The starting design is a nanobody that sits across a mostly helical surface of its target, a GntR-family DNA-binding transcriptional regulator from Alphaproteobacteria. All structures here are modeled, so every effect on binding is a prediction rather than a measurement.

Target sequence: MAKEISKQLTEMIVRGTYRPGDRLDEQSLADQFSVSRTPVREAIVKLASAGLVQLRPRRSALVRRMSEAELSEAFEAMGEIEGLCASYAAQRLSEAQRLRLKALMQISEQACRDGDATQAQDMDNEFHELIHSGVRNWMITSVARETRLKVSPYSAIGFIFDSEVIDLSVPHKQHCAIADAILAGDAAAARSLMVEHVGHNYLTLQELLSQAQRHSGTSLFENEED

Starting nanobody: EVQLVESGGGVVQPGRSLRLSCAASGFTISLSYMHWVRQAPGKGLEWIGNIKLLGTTDYNPSLKSLVTISRDDSTNTLYLQMNSLRAEDTAIYYCARAKTSFWREVLRGGMDYWGKGTLVTVSS

Co-folded model of the target and the binder:
Amino acid sequence: MAKEISKQLTEMIVRGTYRPGDRLDEQSLADQFSVSRTPVREAIVKLASAGLVQLRPRRSALVRRMSEAELSEAFEAMGEIEGLCASYAAQRLSEAQRLRLKALMQISEQACRDGDATQAQDMDNEFHELIHSGVRNWMITSVARETRLKVSPYSAIGFIFDSEVIDLSVPHKQHCAIADAILAGDAAAARSLMVEHVGHNYLTLQELLSQAQRHSGTSLFENEED
Amino acid sequence: EVQLVESGGGVVQPGRSLRLSCAASGFTISLSYMHWVRQAPGKGLEWIGNIKLLGTTDYNPSLKSLVTISRDDSTNTLYLQMNSLRAEDTAIYYCARAKTSFWREVLRGGMDYWGKGTLVTVSS
């Protein structure tokens, strides 16, 4: 029970239902999942050990906030790790996975035309997961998935904001370029394009966070002076 | 034409198992997010679980120990295996296609196609 609750709570964080700094109320979550508080508490502790949640003595847990420096370092690391995964996938995807990658790019294109941010986020997750599954190295895959998960509450912000600020066709075109390099077996190009893609996502995120702070005055970054 | 046809429902005794099928036509189920949902008499929709594009599954935490979702890509068919059935499992069971794997969007009307459902009655 606690494992499935932790999966669903992770999904809610990744989808932006709970954002960095939001409180995770045990009773509210127990009611929402139709379960007792005990497995909810266990799930929250599990997410804290995974780095998604910050436990607080005698207070509700919070979705973890990162400092600007921490977020910058996380995206730099993610770029290198995801780039490595793309280079391995260029050489190691099976024929079935290559067909799936082609199909996924077509589905993703439709999501961009529809302007459906939730579908676009699903396509982004499917794209990176397909690449990770094609790496054929369990340790690299584990590190890539863990890294992507840790930044996901911030990455999600790029899918939640108004579509007029975010052009969903830009990340889709970047995915297509990476996919083309992978399908061509060009490991070096796949790596470079993925690193550039992750870097662009970080710059977009910086702009969105800056705009959010100007409009609300609320920072999503951890306060380093605390 | 997109169609989803559920089958395998009926009257079963408590504690028994039942396997529901959903035959899909007009699209490839492995390229879509497929969900099972149910509606008990006088209640709203309850999400059971999904199967994602790469075959991984997510479940409603309250039902996880009782259900298993699978698909057969060669027959374009989605399955729901239910075990240790209880009276409260009496409901109409629907399979659905959605644009998202996210259950909150599915329950908010994010299904683009769903079937007529199949009734499961659990009674002694």

Residues are numbered sequentially along each chain, not by an antibody scheme. The binder's Tyr33, Leu53 and Leu54 lie against the target helix bearing Glu126, while the binder's Trp47 and the stretch from Thr57 to Lys64 meet the helix bearing Glu4, Lys7 and Gln8. The third binding loop, CDR3, reaches target Arg15, Gln119 and Asp122. Each candidate is made from the best design so far and compared with it.

What does S30T/Y59N/S101M do to the starting design?

It is predicted to diminish binding and is not kept. Originally, the backbones of binder Ser30 and Tyr59 hydrogen-bond to target Arg100 and Glu4, respectively, and binder Ser101 bonds to target Arg15 and Asp122. The candidate has no reliable placement on the target, so its contacts are unknown and no single mutation can be blamed.

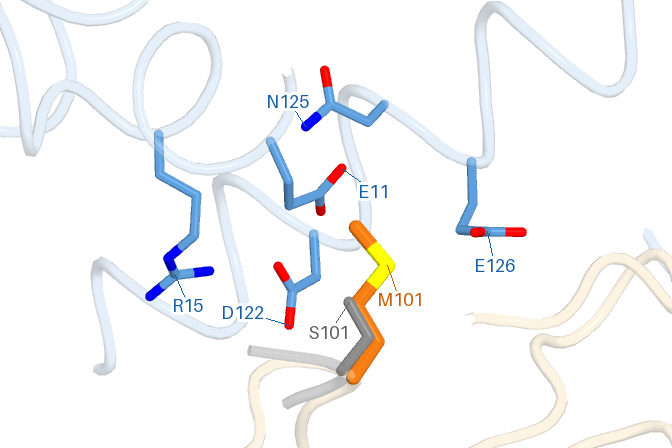
S101M is shown near target Arg15 and Asp122, with the old side chain gray, the new one orange and target residues blue. In every panel, a dashed line is a polar contact in that particular model; the text counts only contacts that most of the models share.

How does D58F fare?

This candidate comes out ahead in the prediction and becomes the best design so far. In CDR2, Asp58 forms a salt bridge with target Lys7 but lies near the similarly negative Glu4. Phe58 instead rests against that lysine, suggesting that packing and relief from repulsion outweigh the lost bridge. Binder Leu31 also gains contact with target Ala103, and the binder's Tyr59 backbone bonds to target Gln8.

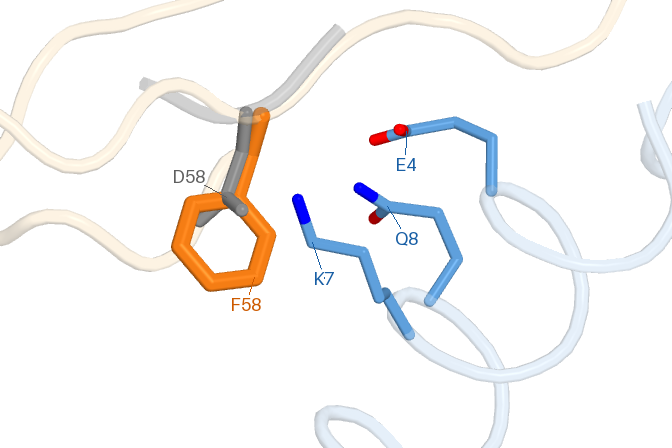
D58F is shown beside target Glu4, Lys7 and Gln8.

What happens with S101A/D112S?

The pair is predicted to diminish binding and is set aside. Without the serine hydroxyl, CDR3 position 101 loses its side-chain hydrogen bonds to target Arg15 and Asp122, keeping the backbone bond to Asp122. Binder Thr57 also loses its bond to target Lys7. These losses may explain the result, though the mutation at binder position 112, which has no steady contact either way, could contribute.

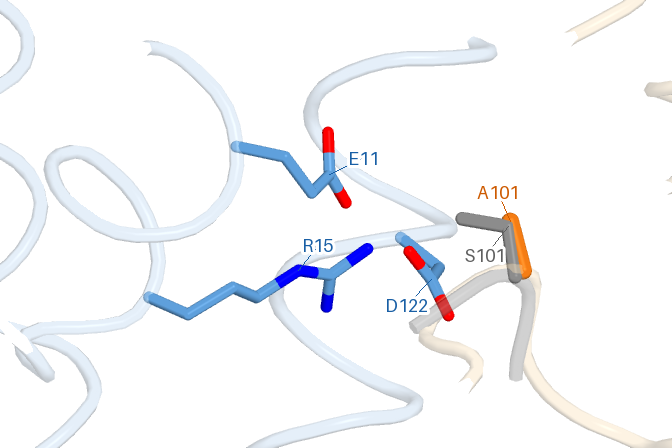
S101A is shown with target Glu11, Arg15 and Asp122.

Where does K52W/R104M land?

It comes out far behind in the prediction. Beforehand, binder Lys52 only grazes target Glu11 and Glu126, and binder Arg104 brushes target Met12, Thr17 and Gln32. A bulky, neutral tryptophan may suit those glutamates poorly, but the candidate yields no dependable pose to check this against. Both mutations are dropped.

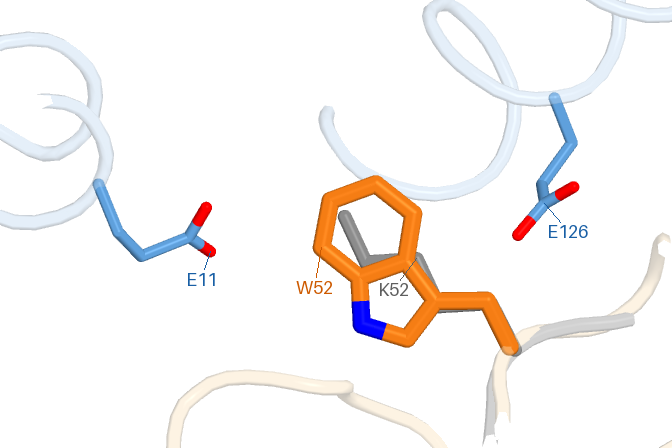
K52W is laid onto the earlier design's pose, near target Glu11 and Glu126.

What is the effect of T100Y/R104E?

Together they are predicted to boost binding, and both carry forward. In CDR3, Thr100 touches target Thr118 and hydrogen-bonds to Asp122; the larger Tyr100 lies across target Asp116, Thr118 and Gln119 and bonds to Asp116. Binder Glu104 replaces arginine's glancing contacts with a hydrogen bond to target Gln32.

Elsewhere, binder Lys99 gains a salt bridge to target Asp116 and binder Phe58 reaches target Glu11, while binder Pro61 and Trp103 lose contact with target Gln8. The fuller engagement of Asp116 plausibly helps, but neither mutation is tested alone.

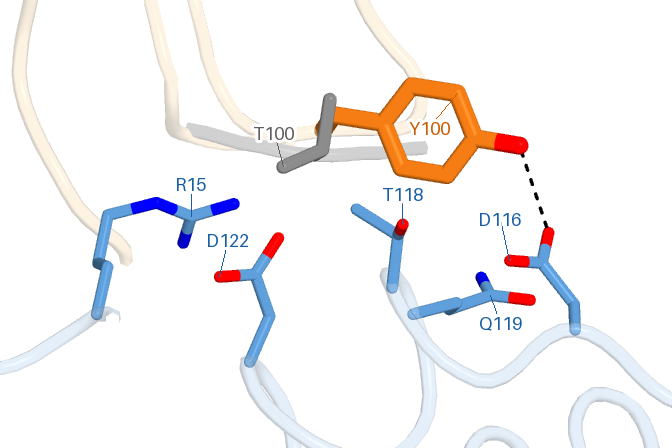
T100Y is shown among target Asp116, Thr118, Gln119 and Asp122.

And Y100W?

Tryptophan is predicted to diminish binding, so the binder keeps Tyr100. Both rings hydrogen-bond to target Asp116 and lie against Asp116, Thr118 and Gln119. The contacts do not explain the difference.

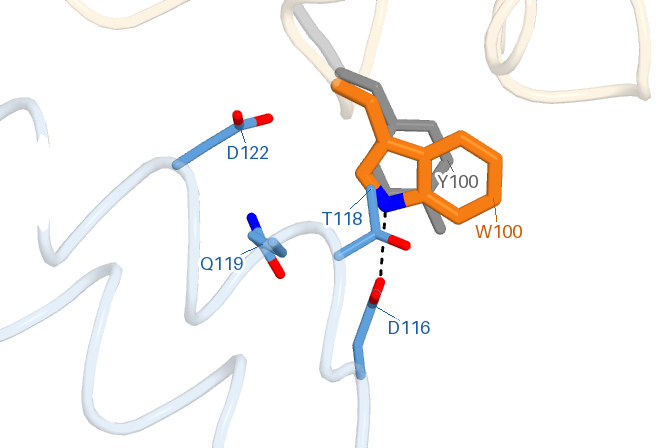
Y100W is shown against target Asp116, Thr118 and Gln119.

How does K52R/S101A/D112S compare?

It comes out ahead in the prediction and is now the best design so far. Binder Arg52 keeps the salt bridge to target Glu11 that Lys52 makes by this stage. Binder Ala101 again retains only its backbone bond to target Asp122, and position 112 still has no steady contact. Arginine's broader charged group may offset the lost serine bonds, but T100Y/R104E has also arrived since S101A/D112S fell behind, so the reversal cannot be assigned to K52R alone.

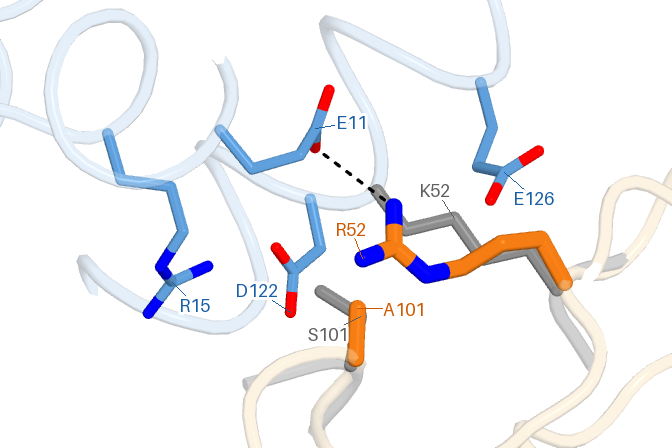
S101A and K52R are shown with target Glu11, Arg15, Asp122 and Glu126.

What comes of R52N/Y100S/E105R?

The combination is predicted to diminish binding sharply and is discarded. It cannot be placed with confidence, but the earlier contacts suggest reasons. R52N removes the charge paired with target Glu11, and Y100S removes the ring covering target Asp116, Thr118 and Gln119. Binder Glu105 forms a salt bridge with target Arg15, which an arginine there could repel.

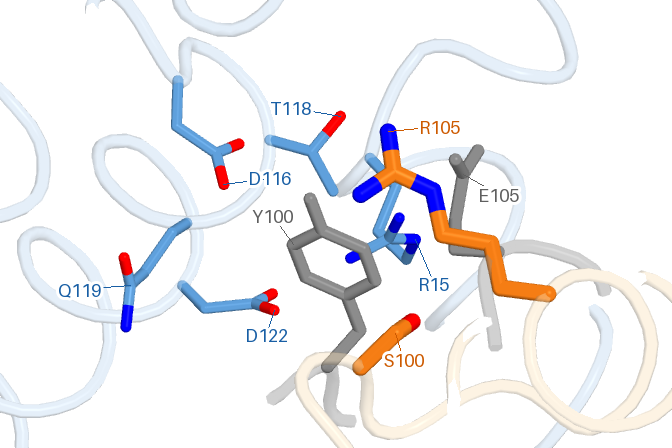
Y100S and E105R are laid onto the earlier design's pose, near target Arg15, Asp116 and Thr118.

How about K99R/Y100S/E104M?

This candidate finishes far behind in the prediction, with no trustworthy pose, and is not kept. Binder Lys99 and Tyr100 both engage target Asp116 and Gln119, whereas binder Glu104 now only skims target Gln32. Disturbing the first two seems the likelier cause, even though arginine preserves lysine's charge.

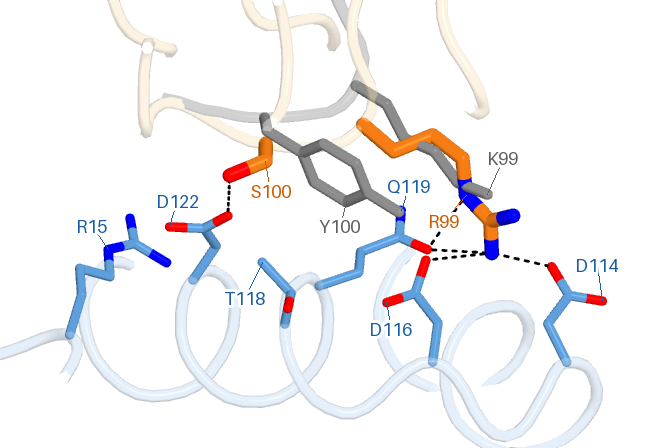
K99R and Y100S are shown near target Asp114, Asp116, Thr118 and Gln119.

What does Y59L/A101K/E104L bring?

It is predicted to diminish binding greatly, so none of it carries forward. Binder Tyr59 rests on target Glu4 and makes backbone bonds to Glu4 and Gln8, while binder Ala101 sits close to target Asp122. Losing the ring or crowding in a long lysine could matter more than replacing the binder's lightly engaged Glu104, but the candidate's placement is too uncertain to tell.

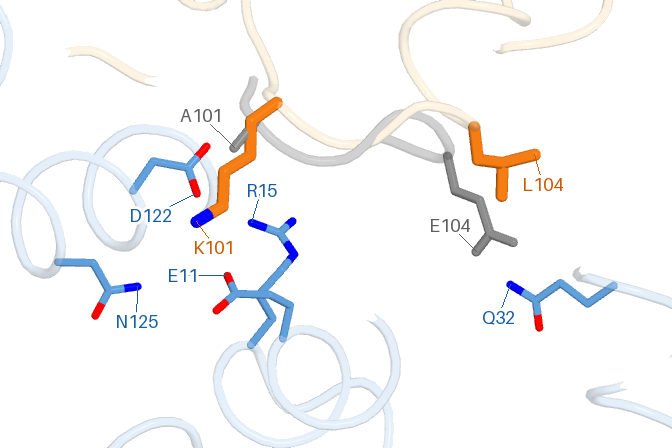
A101K and E104L are laid onto the earlier design's pose, near target Arg15, Gln32 and Asp122.

Where does L53Q/E105H stand?

Far behind in the prediction, leaving the best design so far unchanged. Binder Leu53 leans on target Glu126 and makes a backbone bond to Arg100; binder Glu105 pairs with target Arg15 and touches Thr118. No reliable pose emerges. Making the leucine polar, removing the glutamate's negative charge, or both could be responsible.

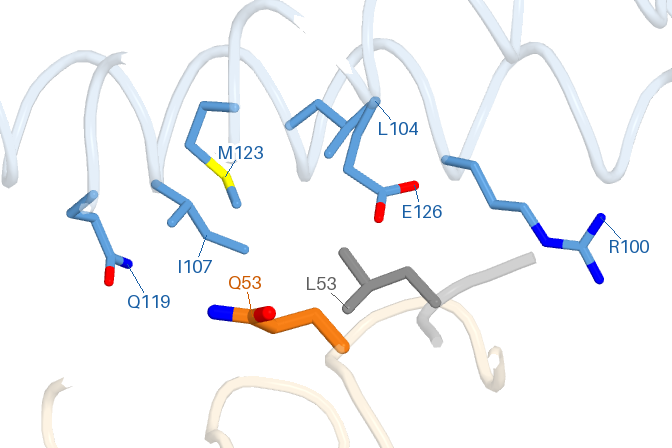
L53Q is shown among target Arg100, Leu104, Ile107, Met123 and Glu126.

What follows from K99N/F102Y?

The pair is predicted to diminish binding heavily and is dropped. Asparagine cannot reproduce binder Lys99's salt bridge to target Asp116, and tyrosine adds a hydroxyl where binder Phe102 meets target Glu11, Met12 and Arg15. With no dependable model of the complex, this candidate cannot separate the two effects.

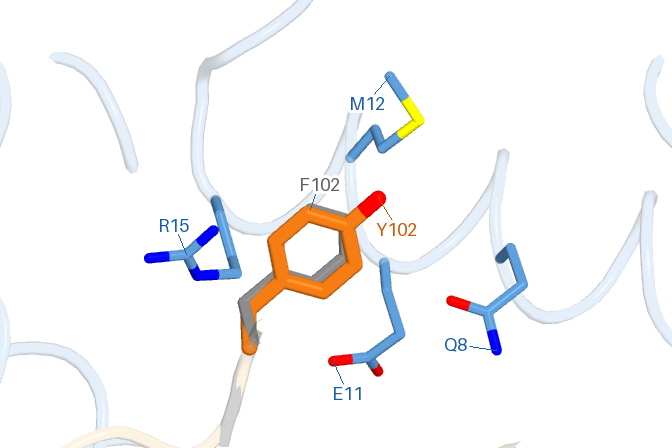
F102Y is shown beside target Glu11, Met12 and Arg15.

How does Y59R/Y100F turn out?

It comes out far behind in the prediction, and both binder tyrosines stay. Phenylalanine keeps the ring at position 100 but lacks a hydroxyl to offer target Asp116. Arginine at binder position 59 might attract target Glu4, yet it removes the ring beside that residue. Either loss may matter, though the new contacts cannot be established.

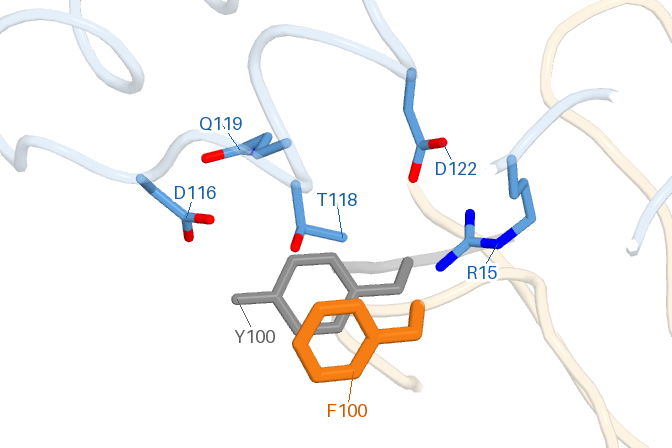
Y100F is shown with target Asp116, Thr118 and Gln119.

What about T28D/F102L?

This candidate is predicted to boost binding and becomes the best design so far. Binder Leu102 keeps contact with target Arg15 but gives up phenylalanine's contacts with Glu11 and Met12. In CDR1, position 28 has no steady contact as threonine or aspartate. The contacts offer no clear reason for the gain, and neither mutation can take sole credit.

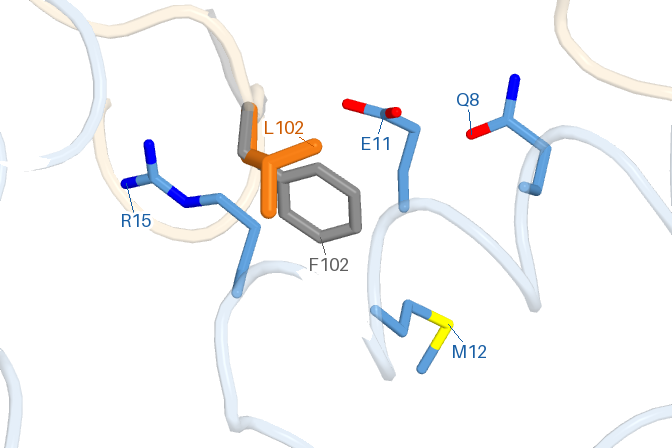
F102L is shown beside target Glu11, Met12 and Arg15.

How does S30Y/L53Y do?

It comes out behind in the prediction and is not adopted. Binder Tyr53 keeps leucine's contacts and extends to target Leu104, Ile107 and Met123, and binder Asp73 gains a salt bridge to target Arg100. However, binder Tyr30 merely rests against that arginine where Ser30 hydrogen-bonds to it, and binder Leu54 loses touch with it. The added contacts apparently fail to repay these losses.

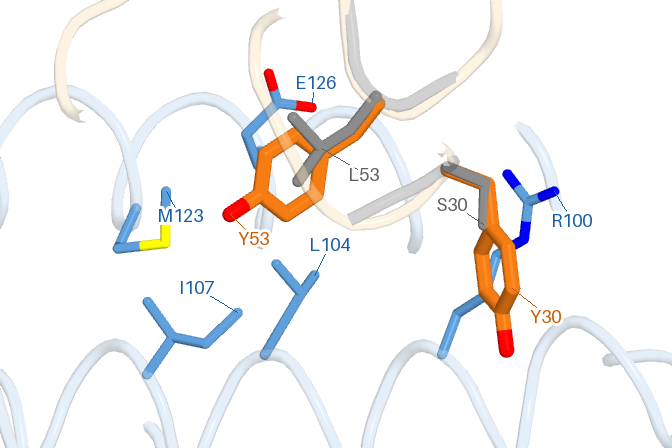
L53Y and S30Y are shown with target Arg100, Leu104, Ile107, Met123 and Glu126.

What does K99N do on its own?

It is predicted to diminish binding sharply, so the binder keeps Lys99. The lysine forms a salt bridge with target Asp116 and lies along Gln119, whereas the shorter, neutral asparagine only grazes those residues and Asp122. Contact with target Glu11 also passes from binder Phe58 to Leu102. Lysine's reach and charge appear important, and their loss may account for much of the K99N/F102Y result.

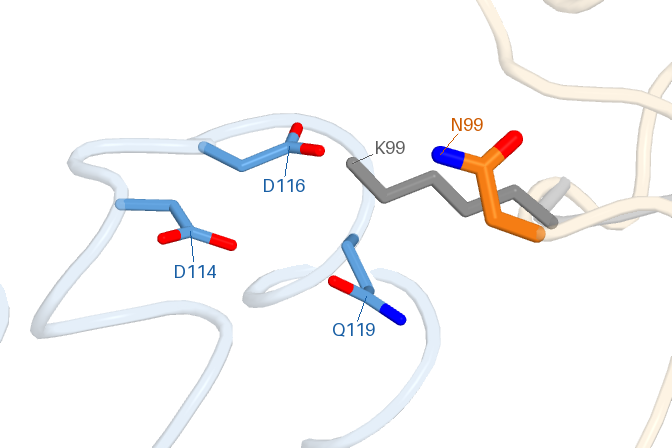
K99N is shown near target Asp114, Asp116 and Gln119.

Which design is best overall?

The one carrying T28D/K52R/D58F/T100Y/S101A/F102L/R104E/D112S, which comes out far ahead of the start in the prediction and has a confidently modeled interface.

Final nanobody: EVQLVESGGGVVQPGRSLRLSCAASGFDISLSYMHWVRQAPGKGLEWIGNIRLLGTTFYNPSLKSLVTISRDDSTNTLYLQMNSLRAEDTAIYYCARAKYALWEEVLRGGMSYWGKGTLVTVSS

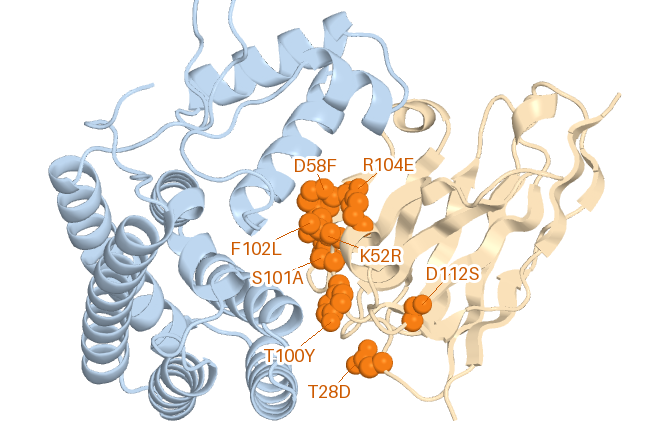
The whole final complex is shown with the target pale blue, the binder pale orange and the side chains that differ from the start as orange spheres.

What does this target want from a binder?

The predictions favor a CDR3 that engages target Asp116 and Gln119 through a long, positive Lys99 and an aromatic, hydrogen-bonding Tyr100. They also favor phenylalanine over aspartate at binder position 58, against target Lys7 and near Glu4. These preferences have the clearest support, since each position is tested by a single mutation.

With less certainty, they favor complementary charges, with binder Arg52 facing target Glu11 and binder Glu105 facing target Arg15, alongside a small residue at binder position 101 and a hydrophobic one at 102. The binder's Ser30, Tyr33, Leu53 and Leu54 supply hydrogen bonds and packing around target Arg100 and Glu126, while its Tyr59 and Pro61 cover target Glu4.

The predictions argue against asparagine at binder position 99 and tryptophan at 100, and against combinations that remove the salt bridges or replace the binder's Tyr59 or Tyr100. Extra bulk is no guarantee of better predicted binding, especially where it displaces hydrogen bonds to target Arg100.